# Tuning a minibinder against a COQ4-like protein

Target, a putative ubiquinone biosynthesis COQ4-like protein from core chlorophytes: MGGRGFRADDRPPVRFIDDEELAYVVGRAREVHDFWHVLTGCHTNVFGEIALKALEFVQTGLPMAGLAVAGAQFRLGQEDRRLLWQVYLPWAARTGLRCADLVSIYYEKHFEEDLDELRRRWRITPAPPPPIHLAPSAARG

Starting binder, 88 residues with three helices: VYFRSERLEAEFIHELQEMKDYFDAYIDEKKGLSEKEKKKLIDKMFKILEEAIKEIIRMMKNGDFSPKKLLRIIFRLMRKFDKIIDKV

Structure prediction before any mutation:
Amino acid sequence: MGGRGFRADDRPPVRFIDDEELAYVVGRAREVHDFWHVLTGCHTNVFGEIALKALEFVQTGLPMAGLAVAGAQFRLGQEDRRLLWQVYLPWAARTGLRCADLVSIYYEKHFEEDLDELRRRWRITPAPPPPIHLAPSAARG
Amino acid sequence: VYFRSERLEAEFIHELQEMKDYFDAYIDEKKGLSEKEKKKLIDKMFKILEEAIKEIIRMMKNGDFSPKKLLRIIFRLMRKFDKIIDKV
């Protein structure tokens, strides 16, 4: 049995990628998610979660994070979608490329530190404040 | 099946299911569309999604994970979705 007749062209979606590192990143991102809201200033409403997810995508390269941002457009009204494109996606791209590796930080060692100092140290630009119409009773997302 | 890790697979499938729910809710809220027009839009949204997923899977299967390529795929997906929303 010395055959080498393998076929790579018609591969079904089967597991053949070693994802242990990616799985670790996903788990860590979930553990620190609430702290990211504090660091960036993104609200916990639908819009703030989308903006934060965009930052997560830039930081981690997780495909599901990118898909989440793309699909979230269907949850937004026209004006909010415009803000996402014009303001928050650029913010997420710039901040995500510039800031520290937010997944790797041991946040437990920094709970007592000043928020503004942490933002400076880690080069985190807070998200732009949303217009008032996004701050009130936005639909749960 | 997209990932070897059961956790990553579940997260990915969950995200796809949420996106399908967003498509359905979005279409259900549109007035003035016949059931035929709604189905056509939903099929188009899924086709666009499938094309993006195929590109992502090809990149990951080849071990050629490139943040730049992934960003390009997602941006293209977002642009195509944006065009659908603008039409309706």

The target site is mostly helical. Its nonpolar middle runs from Phe57 past Pro63, Gly66, Leu67 and Ala70 to Phe74, with Trp85 alongside and the charged Asp19, Arg30 and Arg81 around it. The starting binder is the first lead. All structures and outcomes are computed rather than measured, with each effect judged by comparing predicted interfaces.

## Mutant 1

Binder Phe81 touches target Ala70 and Phe74, while binder Ile85 meets target Gln73, Phe74 and Arg81. What does Phe81→Tyr + Ile85→Val do?

Result: The mutant scores far below the current lead. The binder shifts, and both new side chains keep only target Phe74. Thinner packing along helix 3 may be responsible.

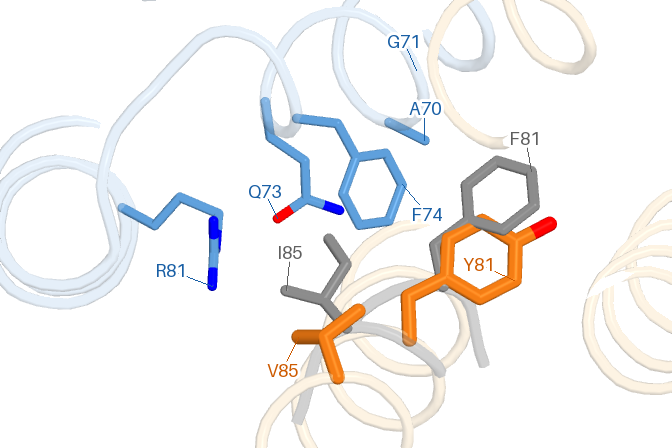
Phe81→Tyr + Ile85→Val near target Ala70, Phe74 and Arg81, with old side chains gray, new ones orange and target residues blue. In every panel, a dashed line is a polar contact in that particular model; the discussion ignores those that don't recur across predictions.

## Mutant 2

Binder Arg79 rests on target Trp85, and binder Phe81 on target Ala70 and Phe74. How does Arg79→Met + Phe81→Asn fare?

Result: By the model, binding is far less likely, and no reliable placement emerges. Small, polar asparagine probably suits this nonpolar patch poorly, though methionine could contribute.

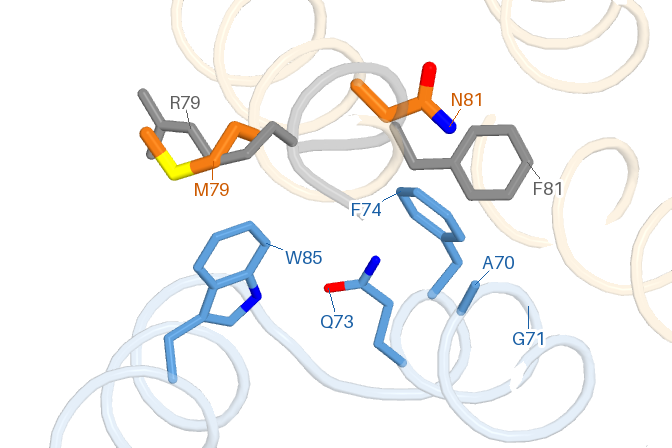
Arg79→Met + Phe81→Asn near target Ala70, Phe74 and Trp85.

## Mutant 3

Binder Tyr26 touches target Phe74. Binder Phe75 and Asp82 touch target Trp85, and the aspartate pairs with target Arg81. What follows from Tyr26→Val + Phe75→Trp + Asp82→Tyr?

Result: It falls far below the current lead, with no dependable complex. The lost ring at 26 or crowding around target Trp85 could be the cause.

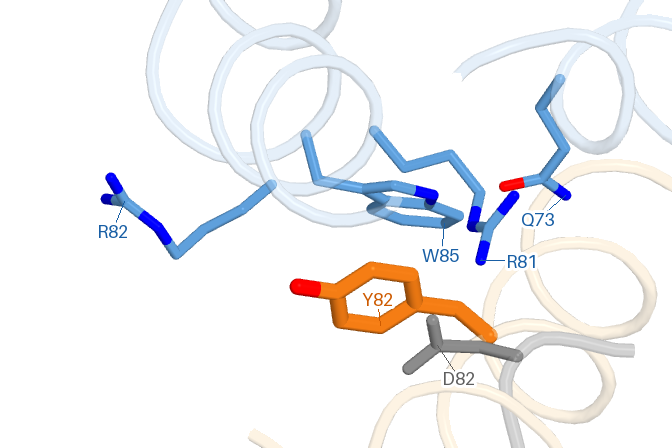
Asp82→Tyr near target Arg81, Arg82 and Trp85.

## Mutant 4

Tyr26, on binder helix 1, lies against target Phe74. What does Tyr26→Gln do alone?

Result: This mutant is far less likely to bind, by the model, which cannot place it with confidence. A flexible amide apparently cannot replace ring-to-ring packing.

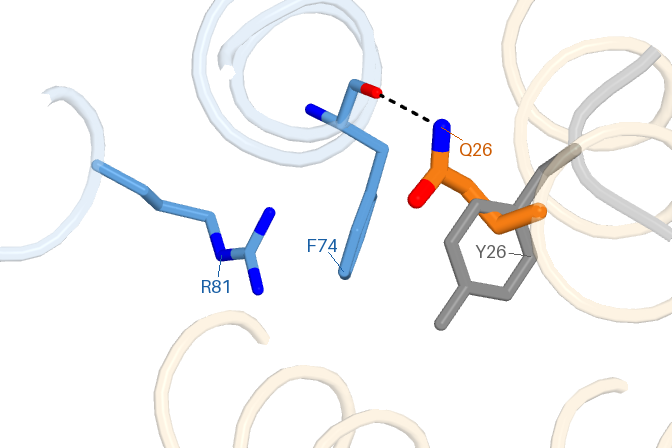
Tyr26→Gln near target Phe74 and Arg81.

## Mutant 5

Ile74, on binder helix 3, sits against target Phe57, Gly66 and Leu67. How does Ile74→Tyr compare?

Result: It scores below the current lead. Tyrosine trades target Leu67 for Val69 and Ala70 as the binder moves, suggesting that the ring is too bulky for the original fit.

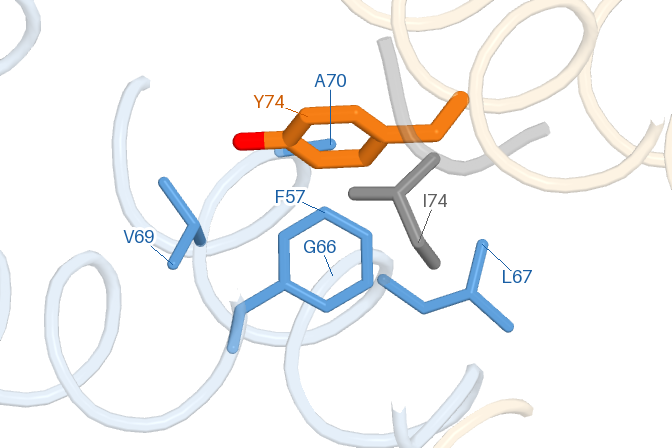
Ile74→Tyr near target Phe57, Gly66, Leu67, Val69 and Ala70.

## Mutant 6

Leu71, on binder helix 3, contacts target Phe57. What happens with Leu71→His?

Result: The mutant scores above the current lead and replaces it. Histidine keeps target Phe57 and adds Val58, so its flat, polar ring may fit this edge of the site better.

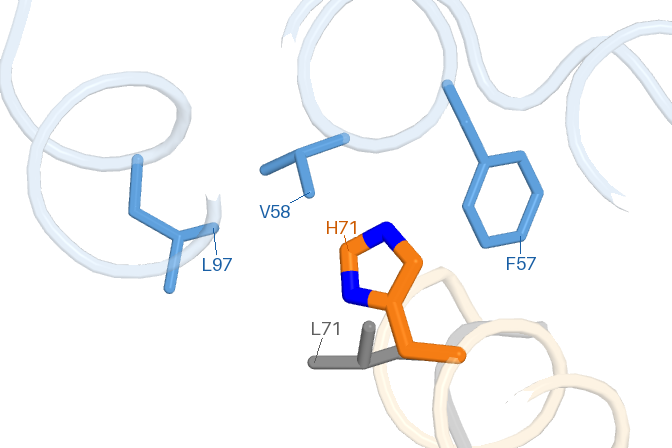
Leu71→His near target Phe57 and Val58.

## Mutant 7

Binder Asp82 now forms salt bridges with target Arg81 and Arg82. What does Asp82→Phe do?

Result: It scores about level with the current lead, which stays. The binder shifts and the ring lies against target Arg81 and Trp85, perhaps making up for the lost charge pairing.

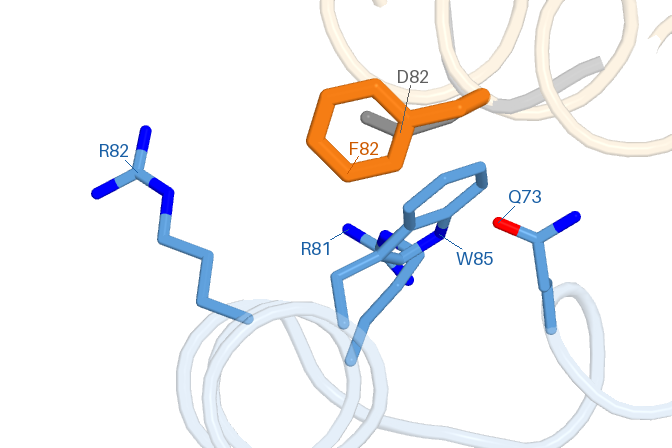
Asp82→Phe near target Arg81, Arg82 and Trp85.

## Mutant 8

Binder Phe23 and Phe81 both touch target Phe74, and the latter also reaches target Ala70. How does Phe23→Leu + Phe81→Tyr fare?

Result: Binding is about as likely, by the model, and neither swap is kept. Both residues hold target Phe74 in a shifted complex, though Tyr81 misses target Ala70. This casts suspicion on Val85 in mutant 1, but the backgrounds differ.

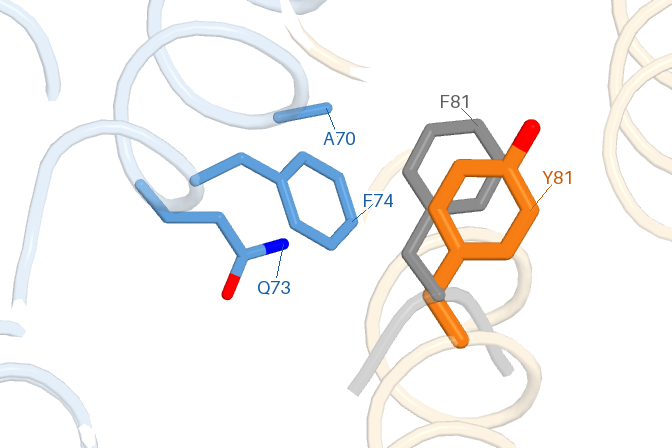
Phe81→Tyr near target Ala70, Gln73 and Phe74.

## Mutant 9

Glu11, on binder helix 1, pairs with target Arg30, and binder Phe81 covers target Ala70 and Phe74. What comes of Glu11→Lys + Phe81→Val?

Result: The pair scores far below the current lead, and its placement is uncertain. Repulsion from target Arg30 and lost packing at 81 are both plausible causes.

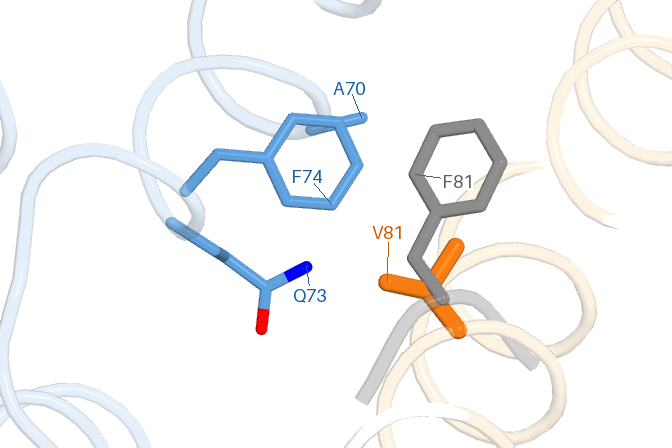
Phe81→Val, overlaid on the earlier design's pose, near target Ala70 and Phe74.

## Mutant 10

Binder Ile74 meets target Phe57 and Gly66, and binder Leu77 meets target Ala70. What does Ile74→Arg + Leu77→Arg do?

Result: The model finds binding far less likely and offers no trustworthy arrangement. Burying long, charged side chains against this nonpolar surface is probably too costly.

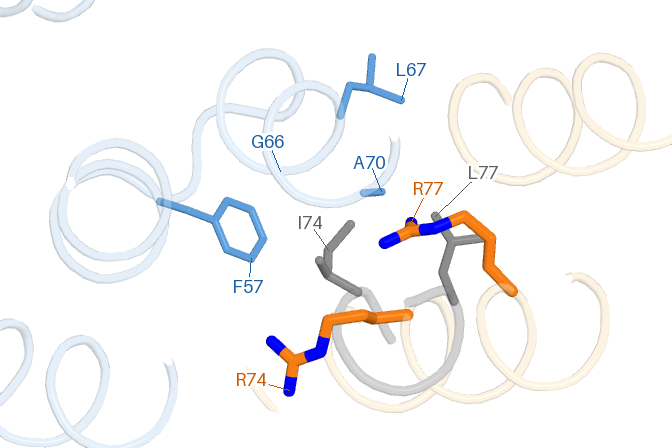
Ile74→Arg + Leu77→Arg near target Phe57, Gly66 and Ala70.

## Mutant 11

Binder Ser5, in a loop, grazes target Asp19. Binder Lys61, on helix 2, brushes target Pro12 and Pro13, and binder Phe75 just reaches target Trp85 and Leu89. How does Ser5→Arg + Lys61→Arg + Phe75→Leu compare?

Result: It lands far below the current lead. Neither arginine finds a lasting partner, and leucine touches target Trp85. The binder shifts, losing some packing near its N-terminus, but the contacts do not clearly explain so large a drop.

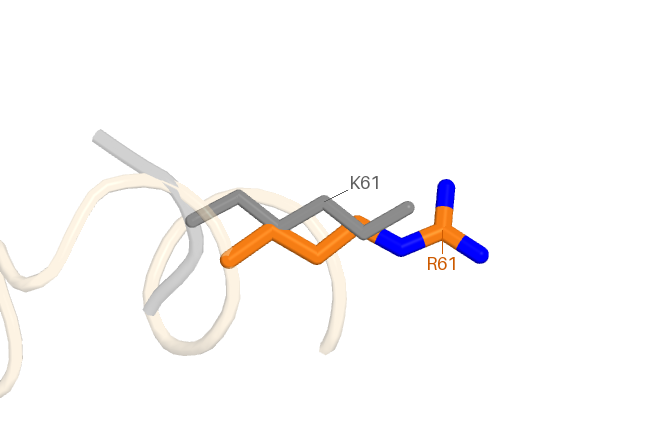
Lys61→Arg, with the old binder overlaid on the new pose and no target residue close enough to draw.

## Mutant 12

Binder Met78 nestles among target Val69, Ala70, Gln73, Trp85 and Leu89, with a backbone hydrogen bond to Gln73. Binder Ile74 touches target Phe57 and Gly66, and binder Phe81 touches target Ala70 and Phe74. What about Ile74→Phe + Met78→Leu + Phe81→Glu?

Result: By the model, this mutant is far less likely to bind. The binder shifts, and its Phe74 and Glu81 keep the old partners, the glutamate adding a hydrogen bond to target Gln73. Leucine loses target Gln73 and Leu89. Its shorter reach, or the charge on a nonpolar patch, may be to blame.

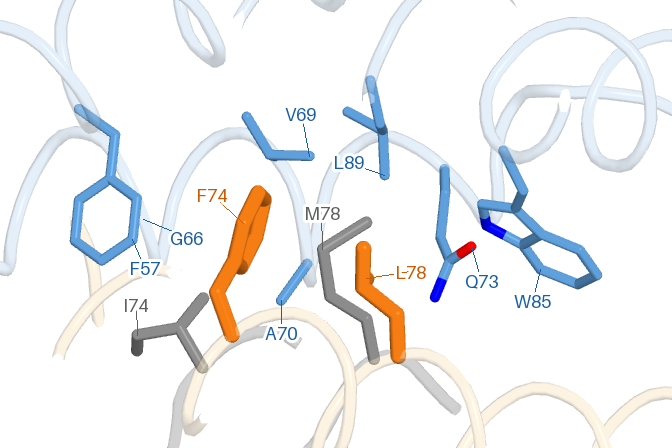
Ile74→Phe + Met78→Leu near target Phe57, Gln73, Trp85 and Leu89.

## Mutant 13

Binder Glu11 pairs with target Arg30, binder Tyr26 meets target Phe74, and Leu49 on binder helix 2 skims target Leu67. What does Glu11→Arg + Tyr26→Pro + Leu49→Asp do?

Result: It scores far below the current lead, without a credible placement. Charge repulsion, a proline-disrupted helix or a buried acid could each contribute.

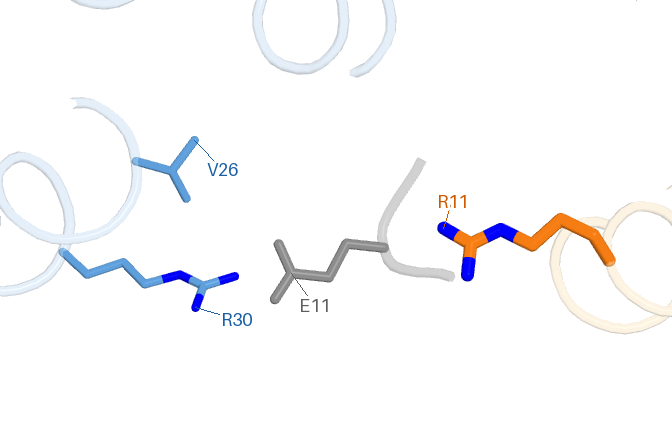
Glu11→Arg, overlaid on the earlier design's pose, near target Val26 and Arg30.

## Mutant 14

Binder Val1 has no consistent target partner, while binder Tyr26 leans on target Phe74. How does Val1→Asn + Tyr26→Trp fare?

Result: The mutant is more likely to bind, by the model, and becomes the current lead. Asn1 stays free, Trp26 keeps target Phe74, and binder Met45 regains that ring. The broader aromatic surface is the likelier cause, though it is not tested alone.

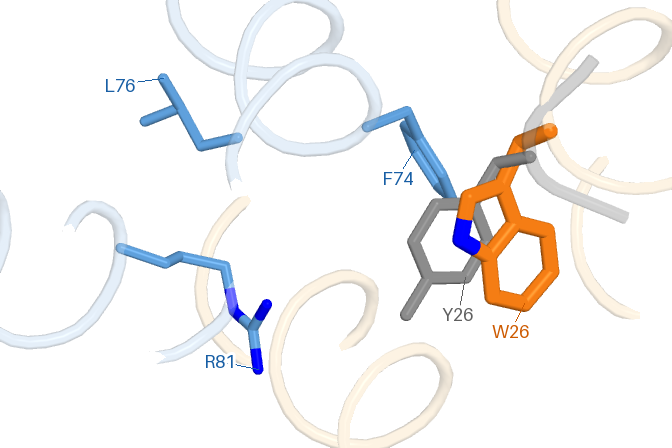
Tyr26→Trp near target Phe74, Leu76 and Arg81.

## Mutant 15

Arg4, in the binder's opening loop, touches target Phe16. What happens with Arg4→Asn?

Result: The score hardly moves, and the current lead stays. Asparagine makes no stable target contact, suggesting that the old one contributes little.

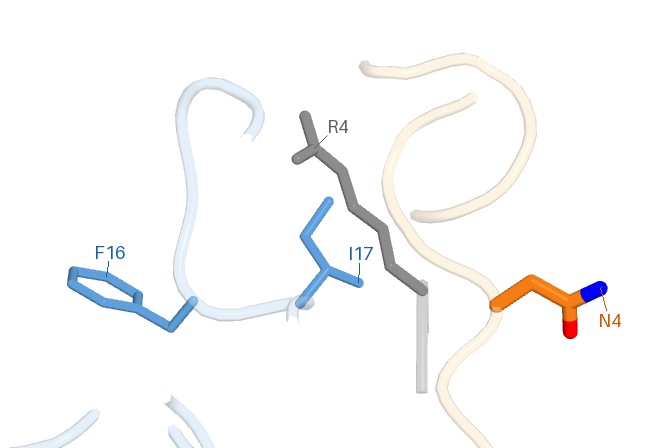
Arg4→Asn near target Phe16 and Ile17.

## Mutant 16

Binder Asp82 pairs with target Arg81 and Arg82 and touches target Trp85. What does Asp82→Glu do?

Result: It scores below the current lead. The binder shifts, and glutamate keeps target Trp85 but loses the salt bridges. The longer acid may misplace its charge without supplying the compensating packing seen with phenylalanine.

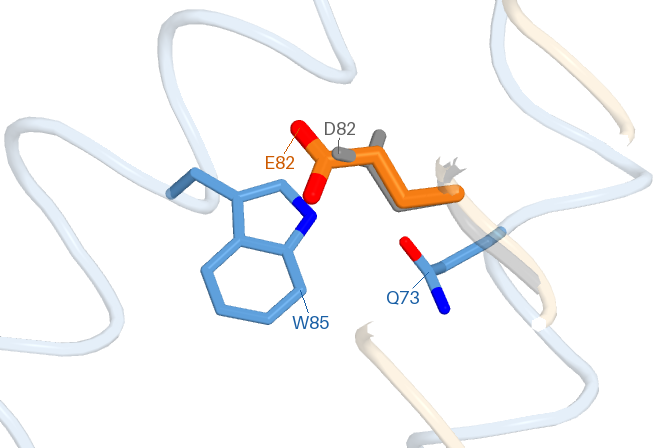
Asp82→Glu near target Gln73 and Trp85, with the old binder overlaid on the new pose.

## Mutant 17

Phe12, on binder helix 1, touches target Pro63 and Leu67. Binder Phe65, in a loop, meets target Val14, and Leu70 on binder helix 3 meets target Phe57, Gly61 and Pro63. How does Phe12→Val + Phe65→Tyr + Leu70→Val compare?

Result: It scores above the current lead and takes its place. Val12 touches target Met64, Tyr65 hydrogen-bonds to the backbone of target Gly61, and Val70 keeps target Phe57 and Pro63. The new bond or closer seating of helix 1 may help, but no swap is isolated.

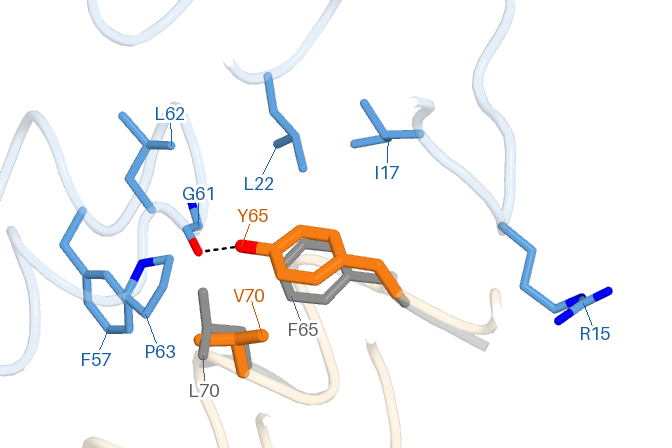
Phe65→Tyr + Leu70→Val near target Phe57, Gly61 and Pro63, with the old binder overlaid on the new pose.

## Mutant 18

Binder Tyr22 touches target Gly71 and Arg75, and Ile53 on binder helix 2 touches target Leu67. Binder Met78 sits among target Val69, Ala70, Trp85 and Leu89. What follows from Tyr22→Phe + Ile53→Met + Met78→Arg?

Result: Binding is far less likely, by the model, and no firm placement appears. Arginine in a hydrophobic pocket is the main suspect, though the other swaps may matter.

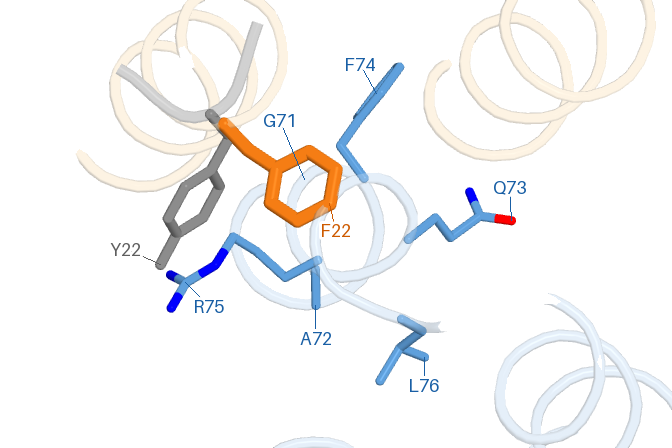
Tyr22→Phe, overlaid on the earlier design's pose, near target Gly71, Phe74 and Arg75.

## What this target wants

The best design is mutant 17, carrying Val1→Asn + Phe12→Val + Tyr26→Trp + Phe65→Tyr + Leu70→Val + Leu71→His. It scores far above the start, with a confidently predicted interface.

Its sequence: NYFRSERLEAEVIHELQEMKDYFDAWIDEKKGLSEKEKKKLIDKMFKILEEAIKEIIRMMKNGDYSPKKVHRIIFRLMRKFDKIIDKV

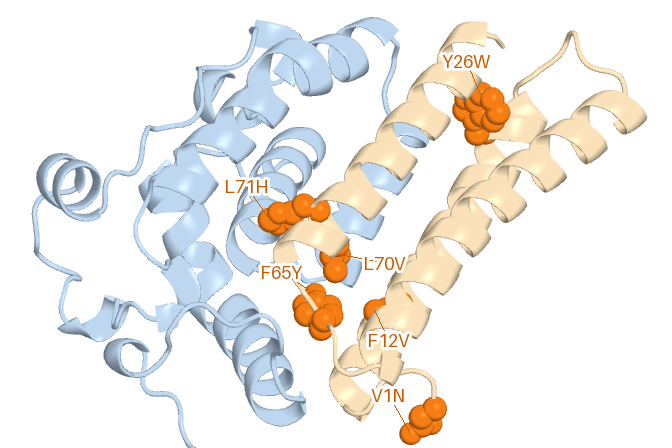
The whole complex, with the target pale blue, the binder pale orange and side chains that differ from the start as orange spheres.

The predictions favor a nonpolar center. Binder Phe23, Trp26, Met45, Phe81 and Ile85 surround target Phe74, with the clearest evidence for an aromatic ring at 26. Binder Ile74, Leu77 and Met78 supply aliphatic packing from target Phe57 to Leu89, though 77 and 78 are only changed alongside other positions.

At the rim, they favor well-placed polar groups. In the best design, binder His71 hydrogen-bonds to the target backbone at Phe57 and Val58, and binder Tyr65 does so at Gly61. Binder Glu11 pairs with target Arg30, and binder Asp82 with target Arg81 and Arg82, although phenylalanine at 82 scores similarly.

The predictions disfavor glutamine at binder position 26, tyrosine at 74 and glutamate at 82. Combined swaps also suggest avoiding charges in the nonpolar center, small side chains at 81 and a positive charge at 11.